# Edits to an antibody Fv against a Clostridium DUF1871 family protein

Target, a DUF1871 family protein from Clostridium: MEDRNGRINLIKVQKIINDWDPIGLMKHAPDDEYESEIIQIIHKLLDTDTVEELAKIIRDIFVQAFGEDMFCKTIEECMVVARNIMK

Starting Fv, numbered sequentially along each chain: VH: DVQLVESGGGLVQPGGSRKLSCAASGFTFSSHAMHWVRQAPEMGLEWVAYISPVLGEQYYGDTVKGRFTISRDNPKNTLFLQMTSLRSEDTAMYYCAREAKRERRVARVFDYWGQGTSVTVSS VL: NIMLTQSPSSLAVSAGERVTMSCKSTQSLQFNDLPINLLAWYQQKPGQSPKLLIYWASKRYSGVPDRFTGSGSGTDFTLTINSVQPEDLAVYYCHQDYEGFTFGGGTKLEIK

Structure prediction before any mutation:
Amino acid sequence: MEDRNGRINLIKVQKIINDWDPIGLMKHAPDDEYESEIIQIIHKLLDTDTVEELAKIIRDIFVQAFGEDMFCKTIEECMVVARNIMK
Amino acid sequence: DVQLVESGGGLVQPGGSRKLSCAASGFTFSSHAMHWVRQAPEMGLEWVAYISPVLGEQYYGDTVKGRFTISRDNPKNTLFLQMTSLRSEDTAMYYCAREAKRERRVARVFDYWGQGTSVTVSS
Amino acid sequence: NIMLTQSPSSLAVSAGERVTMSCKSTQSLQFNDLPINLLAWYQQKPGQSPKLLIYWASKRYSGVPDRFTGSGSGTDFTLTINSVQPEDLAVYYCHQDYEGFTFGGGTKLEIK
């Protein structure tokens, strides 16, 4: 587990991603559906300086996990999510 | 070589308690959600509980909610099931099951199972 | 809660014959109008733990022989074994992960 600041970032990112629910998993299953993607985002966040950079990382993580046929969110939508994470 | 080995079963009286263990090897334990699934001869397979890989979030089947607690010790590659207030209908073979990684898209399927440990609840 | 009903409860066939078995769900298992159904099939041989055969209704898990075919969508699913082998003696369970986790009651396959 990360230090205390890492735990706060984890809780924040978890809430943002679960509320976003970009695949539609949350209406079918328990709240941990995006745990793997959330952990990857937090790991990459340590080396990420800009909202644009994080938005591309988020897109790539979800495309890798679910494919382009399931992950249909635009880069602009990923930018909104990234901005919320980096606030 | 993935291996899951359950232990801690046995005979227990109604209302009693028992803690099952599952020792995992041959894979990165902390990368997988882990499940307990039980099998009674006349009731078939029943999903019991799971715990998320790292955050330890827990979810339970309706028949065991409030009586069973799933936990994991990632440094020791061990999964646990604490059972309390045991009833005769809890008599079953208890399997430890590994959830396949989510790169199988949205499927939550059990790609490796242990051989099971038997729990018998009898007066 | 989603219930899965398997039929028949048991059947016996000769080696080399084609076998089909059914799994019916009380709710659609189709994910978000995509050609993805959250149904799996497991094989349990005598004295062994279950093994994953099929996921997404029709995708064979790694190492599963191609004589095993899953089909169906929505609420109706079928497992087919095109040319049954003696080692296919088992109970076959369907399973859904659409909402919670539920197994069917099983279909026991015996070889005459």
């Amino acid at each position: 587990m990360e230090d205390r600041n890492g735990r706060i970032n984890l809780i924040k990112v978890q809430k943002i991603i679960n509320d976003w629910d970009p695949i539609g998993l949350m209406k079918h299953a328990p709240d941990d559906e995006y745990e793997s993607e959330i952990i990857q985002i937090i790991h990459k966040l340590l080396d990420t300086d800009t909202v644009e950079e994080l938005a591309k990382i988020i897109r790539d993580i979800f495309v890798q996990a679910f494919g382009e046929d399931m992950f249909c969110k635009t880069i602009e939508e990923c930018m909104v999510v990234a901005r919320n994470i980096m606030k | 070589d993935v291996q899951l080995v359950e232990s801690g079963g046995g005979l227990v009286q109604p209302g009693g308690s028992r803690k099952l263990s599952c020792a995992a090897s041959g894979f990165t334990f902390s990368s997988h959600a882990m499940h307990w699934v039980r099998q009674a001869p006349e009731m078939g397979l029943e999903w019991v509980a799971y715990i998320s890989p790292v955050l330890g979030e827990q979810y339970y089947g309706d028949t065991v909610k409030g009586r069973f607690t799933i936990s994991r010790d990632n440094p020791k590659n061990t999964l646990f099931l604490q059972m309390t207030s045991l009833r005769s209908e809890d008599t079953a073979m208890y399997y430890c099951a590994r959830e396949a990684k989510r790169e199988r898209r949205v499927a939550r399927v059990f790609d490796y199972w242990g051989q099971g440990t038997s729990v018998t609840v009898s007066s | 809660n989603i219930m899965l009903t398997q039929s028949p409860s048991s059947l016996a066939v000769s080696a080399g014959e084609r076998v089909t078995m059914s799994c019916k769900s009380t709710q659609s298992l189709q994910f978000n109008d995509l050609p993805i159904n959250l149904l799996a099939w497991y094989q349990q041989k005598p004295g062994q733990s279950p093994k994953l055969l099929i996921y997404w209704a029709s995708k064979r898990y790694s190492g599963v022989p191609d004589r095993f075919t899953g089909s169906g969508s929505g609420t109706d699913f079928t497992l087919t074994i095109n040319s049954v082998q003696p080692e296919d003696l088992a109970v076959y369970y369907c399973h859904q992960d659409y909402e919670g986790f539920t197994f069917g009651g099983g279909t026991k396959l015996e070889i005459k």

All structures were computer models, and the binding outcomes drawn from them were predictions, not measurements.

## 1. VH E57R, VL N32F and VL Y98G

VH Glu57 lay against target Asp32, VL Asn32 hydrogen-bonded to the backbone of target Ile23, and VL Tyr98 rested on target His28. With all three replaced, the modelled interaction became much weaker, and the starting design was retained. The variant could not be placed reliably on the target, and no single edit could be blamed.

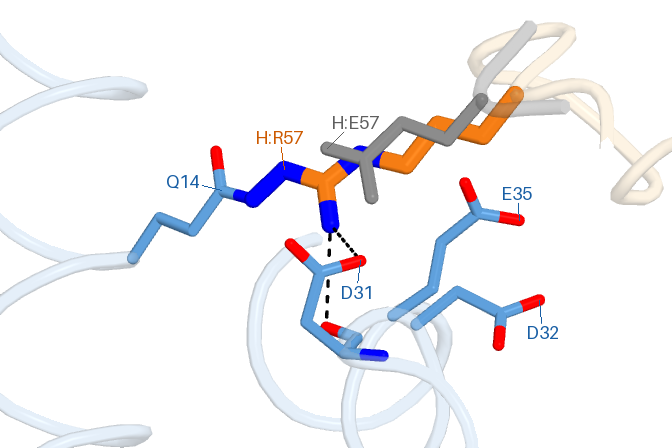
VH E57R near target Gln14, Asp31, Asp32 and Glu35, with the old side chain gray, the new one orange and target residues blue. The close-ups each come from a single predicted structure, whose polar contacts are dashed; the text counts only contacts that most of the models share.

## 2. VH L55Q and VH E57F

In CDR-H2, VH Leu55 packed against target Leu10 and Glu35, its backbone hydrogen-bonding to the latter, while VH Glu57 touched target Asp32. The pair of edits greatly weakened the modelled interaction and was dropped. No dependable binding arrangement emerged. Polar glutamine may have suited the leucine's hydrophobic contact poorly, or phenylalanine its acidic surroundings.

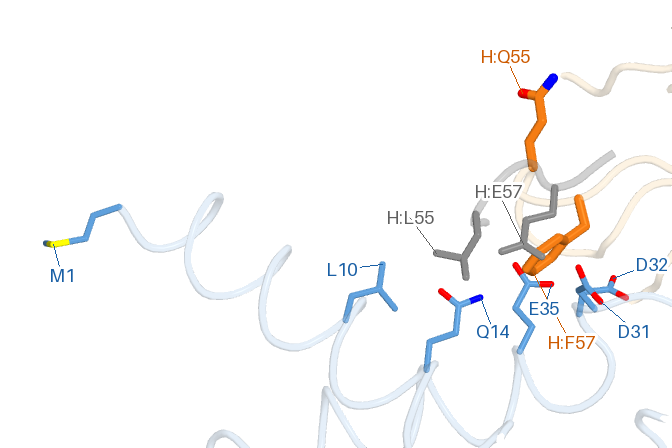
VH L55Q and E57F near target Leu10, Asp31, Asp32 and Glu35.

## 3. VH E57K

This edit reversed the charge of VH Glu57, which sat against target Asp32. The modelled interaction strengthened, making this the best design so far. VH Lys57 formed a salt bridge with target Asp31, probably turning repulsion from this acidic loop into attraction. Arginine's showing in variant 1 could therefore have reflected its different shape or the accompanying edits.

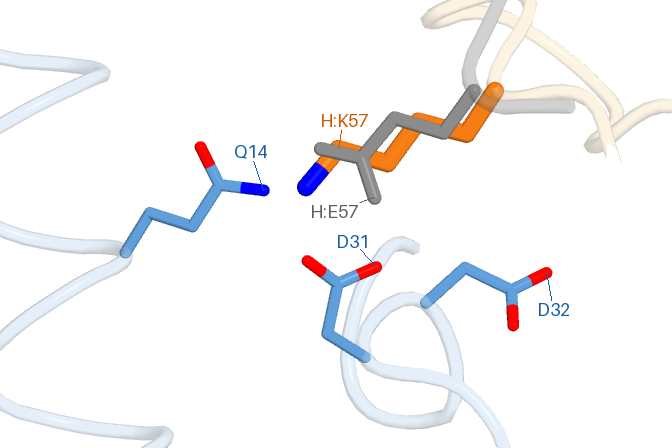
VH E57K near target Gln14, Asp31 and Asp32.

## 4. VH L55R

Arginine replaced VH Leu55, the residue packed against target Leu10 and Glu35. The modelled interaction was far weaker, and leucine stayed. The variant's position on the target was uncertain. Despite the nearby glutamate, this site seemed to need hydrophobic packing more than positive charge.

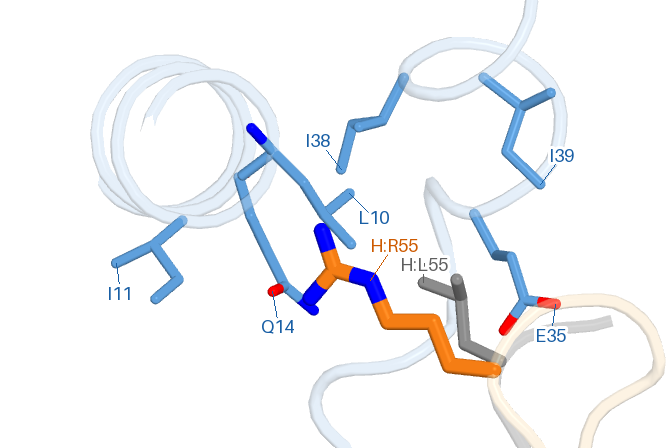
VH L55R, overlaid on the earlier design's pose, near target Leu10, Glu35, Ile38 and Ile39.

## 5. VH S52T, VL F31W and VL I36L

VH Ser52 touched target Asp32 and hydrogen-bonded to target Glu35. In CDR-L1, VL Phe31 lay across target Ile23, Gly24, Leu25 and His28, and VL Ile36 met target Met70. These conservative edits left the modelled interaction much weaker and were discarded. No trustworthy complex was obtained. Extra bulk or altered branching may have disturbed a close fit at any of these sites.

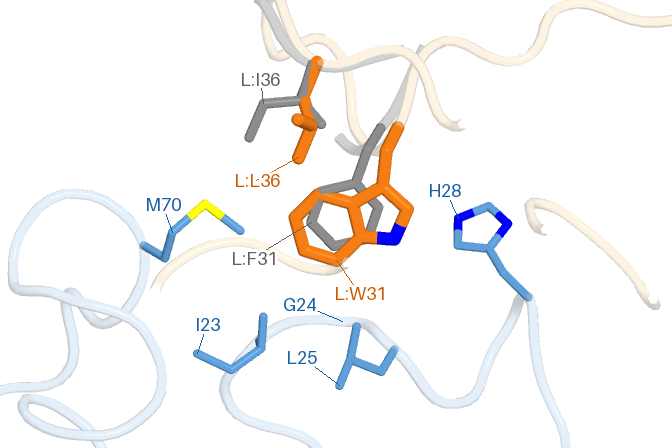
VL F31W and I36L near target Ile23, Gly24, Leu25, His28 and Met70.

## 6. VH V54F, VL L34K and VL L38F

VH Val54 packed on target Ile39 and hydrogen-bonded through its backbone to target Glu35. VL Leu34 grazed target Met70, and VL Leu38 had no consistent contact. A stronger modelled interaction resulted, and all three edits were carried forward.

VH Phe54 kept the backbone bond and spread across target Glu35, Ser36 and Ile39. VL Lys34 packed on target Met70 and hydrogen-bonded to the backbone of target Asp69, while VL Phe38 made no lasting contact. Broader coverage of the helix and the lysine's reach may have outweighed contacts lost by VH Arg105 and VL Asn32, though no edit was isolated.

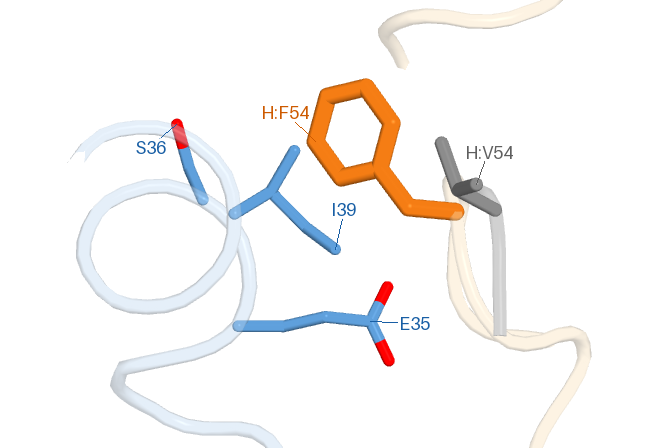
VH V54F near target Glu35, Ser36 and Ile39.

## 7. VL Y98S

VL Tyr98, in CDR-L3, both packed against and hydrogen-bonded to target His28. With serine there, the modelled interaction was essentially unchanged, so the best design so far stood. VL Ser98 hydrogen-bonded to the histidine through backbone and side chain, and VL Phe38 now packed against it, perhaps compensating for the missing ring.

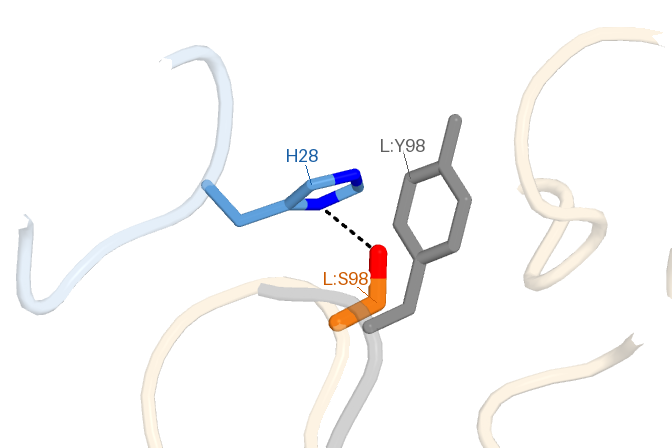
VL Y98S near target His28.

## 8. VH A107G

VH Ala107, in CDR-H3, had no consistent contact with the target. Removing its methyl group strengthened the modelled interaction, and the edit was kept. Glycine made no steady contact either, but VH Arg104 gained a salt bridge with target Asp69 and VH Val106 left target Met70. The benefit was probably indirect, with a more flexible backbone letting the loop settle differently.

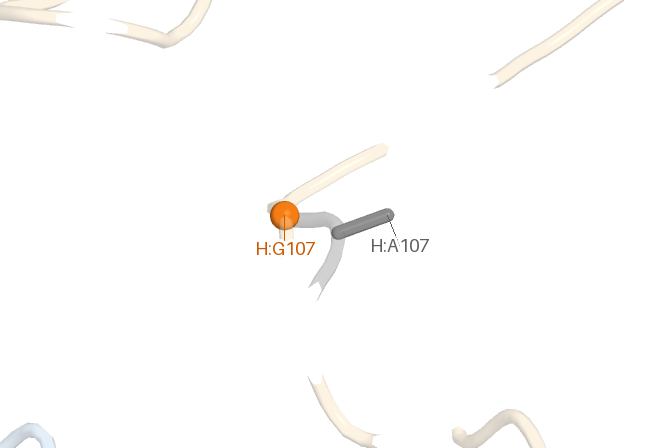
VH A107G, with no target residue close enough to be drawn.

## 9. VH Y50N, VH Y59E and VH R108N

VH Tyr50 and Tyr59 both packed on target Pro30 and Asp32, hydrogen-bonding to target Asp32 and Asp31, respectively. VH Arg108 formed salt bridges with target Asp32 and Glu33. The modelled interaction weakened sharply, and the edits were rejected. The Fv had no reliable placement, plausibly because it had lost aromatic packing and positive charge while adding an acid beside an acidic loop.

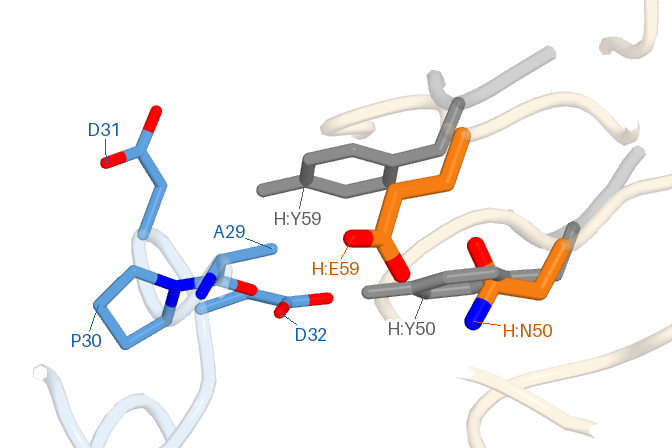
VH Y50N and Y59E near target Ala29, Pro30, Asp31 and Asp32.

## 10. VH Y50I, VH P53D and VL N32V

VH Tyr50 contacted target Pro30 and Asp32. VH Pro53 only brushed target Glu35, as VL Asn32 did target Ile23, Gly24 and Lys27. This combination gave a much weaker modelled interaction and was not kept. VH Ile50 scarcely reached target Asp32, VH Asp53 put negative charge beside target Glu35, and VL Val32 grazed target Lys27. Both the lost tyrosine contacts and charge repulsion were likely contributors.

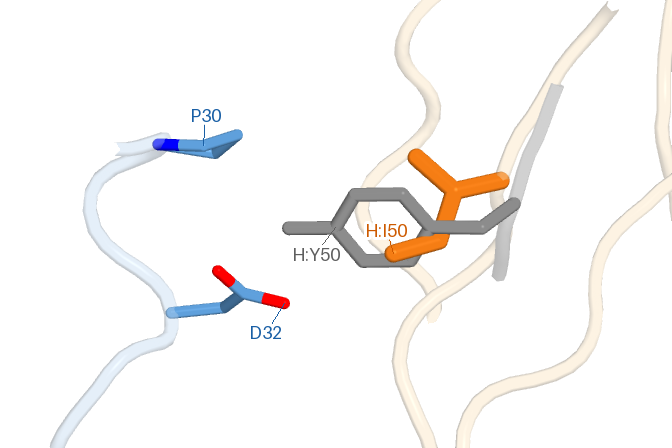
VH Y50I near target Pro30 and Asp32.

## 11. VH P53N, VH R105N and VL I36Y

VH Pro53 lightly touched target Glu35, and VL Ile36 packed on target Met70. VH Arg105 had a salt bridge with target Glu37 and a main-chain hydrogen bond with target Ala65. The modelled interaction got weaker, leaving the best design so far in place.

VH Asn53 gained a backbone bond to target Glu35, VL Tyr36 still met target Met70, and VH Asn105 kept only the main-chain bond. VH Arg102 took over target Glu37, but VH Arg104 lost target Phe66 and Asp69. This rearrangement of CDR-H3 may have cost more than it returned.

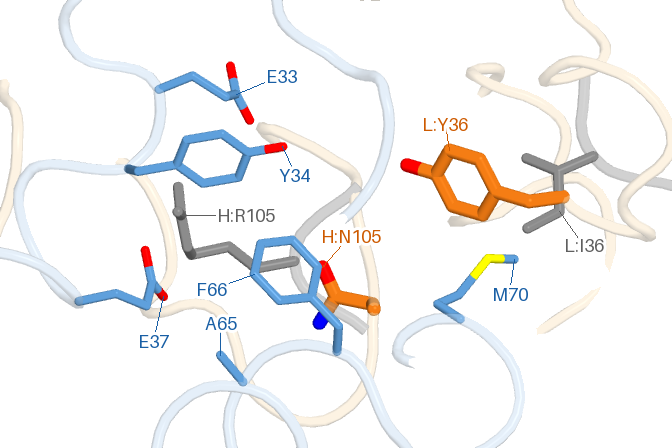
VH R105N and VL I36Y near target Glu37, Ala65, Phe66 and Met70.

## 12. VH R104V and VL Y98S

VH Arg104 packed on target Phe66 and formed a salt bridge with target Asp69, while VL Tyr98 contacted target His28. Together the edits made the modelled interaction stronger, and both were adopted.

VH Val104 had no steady contact. Instead, VH Arg105 paired with target Asp69 and hydrogen-bonded to the backbone of target Phe66, and VH Val106 regained target Met70. VL Ser98 again hydrogen-bonded to target His28. Serine alone had been neutral in an earlier background, which suggested, without proving, that a reorganized CDR-H3 drove the gain.

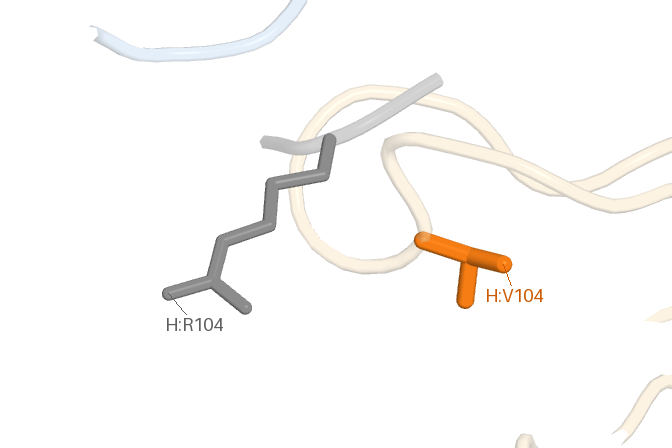
VH R104V, with the old binder overlaid on the new pose and no target residue close enough to be drawn.

## 13. VH V106A and VL F31T

VH Val106 packed on target Leu25, Phe66 and Met70, and VL Phe31 covered target Ile23, Gly24, Leu25 and His28. Shrinking both produced a far weaker modelled interaction, so neither edit was retained. VH Ala106 made no consistent contact, VL Thr31 only grazed target Gly24, and VH Arg105 lost target Phe66. The smaller side chains probably left this hydrophobic patch poorly covered.

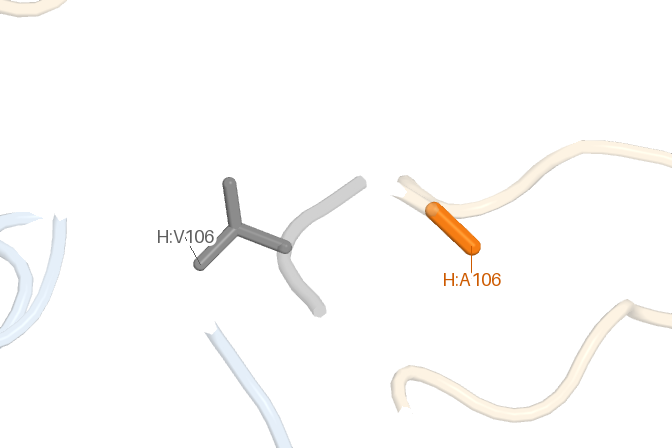
VH V106A, with the old binder overlaid on the new pose and no target residue close enough to be drawn.

## 14. VL G100L

VL Gly100 shared a main-chain hydrogen bond with target Ala29. Leucine left the modelled interaction about the same, and glycine was kept. VL Leu100 packed on target Pro30, but the main-chain bond disappeared, as did that between VH Arg108 and the backbone of target Pro30. The gains and losses appeared to cancel.

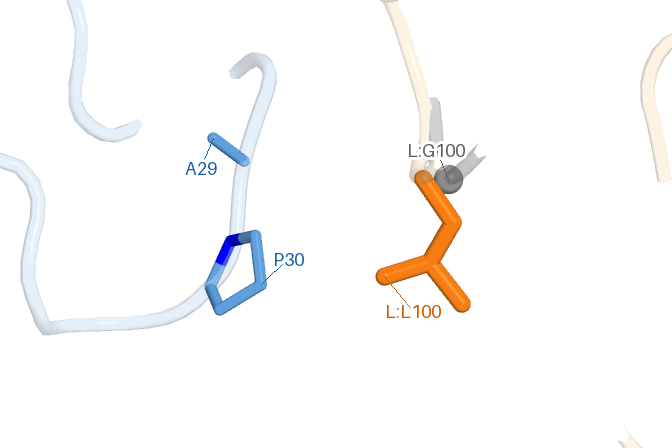
VL G100L near target Ala29 and Pro30.

## 15. VH L55Y

VH Leu55 packed on target Leu10, Glu35 and Ile39, with a backbone bond to the glutamate. Tyrosine weakened the modelled interaction and was not adopted. It preserved those contacts, but VH Arg108 lost its bond to target Pro30, and VL Gly100 and Phe101 lost target Ala29 and Pro30, respectively. The larger ring may have shifted the Fv slightly.

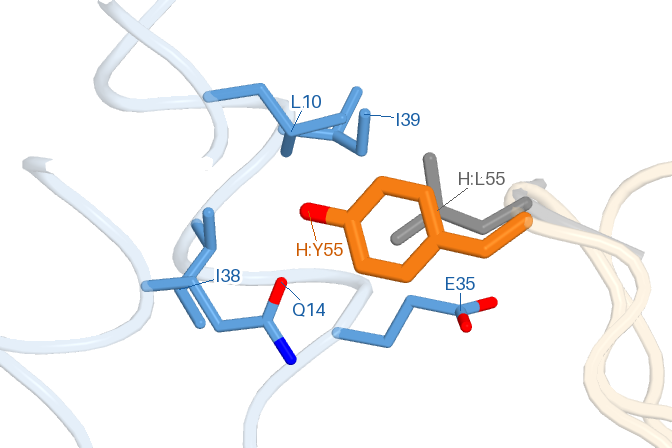
VH L55Y near target Leu10, Gln14, Glu35, Ile38 and Ile39.

## The best design and what the predictions favored

Variant 12 was the best overall, with a confidently modelled interface and a predicted interaction much stronger than at the start. It carried VH V54F, E57K, R104V and A107G, and VL L34K, L38F and Y98S.

Final sequence: VH: DVQLVESGGGLVQPGGSRKLSCAASGFTFSSHAMHWVRQAPEMGLEWVAYISPFLGKQYYGDTVKGRFTISRDNPKNTLFLQMTSLRSEDTAMYYCAREAKREVRVGRVFDYWGQGTSVTVSS VL: NIMLTQSPSSLAVSAGERVTMSCKSTQSLQFNDKPINFLAWYQQKPGQSPKLLIYWASKRYSGVPDRFTGSGSGTDFTLTINSVQPEDLAVYYCHQDSEGFTFGGGTKLEIK

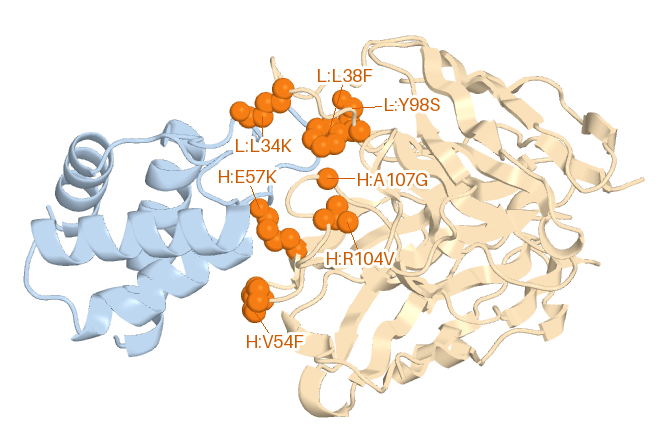
The whole final complex, with the target pale blue, the binder pale orange and side chains that differ from the start as orange spheres.

At the target's Pro30–Glu33 loop, the predictions favored positive charge from VH Lys57 and Arg108, and hydrogen-bonding aromatics at VH Tyr50 and Tyr59. Around target Glu35 and Ile39, they favored a small hydroxyl at VH Ser52, a ring at VH Phe54 and an aliphatic side chain at VH Leu55. The patch of target Ile23, Leu25, Phe66 and Met70 suited hydrophobic cover from VH Val106 and VL Phe31, with VH Arg105 pairing with target Asp69 and VH Gly107 apparently helping the loop adjust. VL positions 98 and 100 were more tolerant.

The predictions argued against acids facing the target's acidic stretch, against arginine or tyrosine at VH 55, and against shrinking the main packing residues. Several of these preferences rested on combined edits, and the best-isolated evidence was for VH Leu55, Lys57 and Gly107.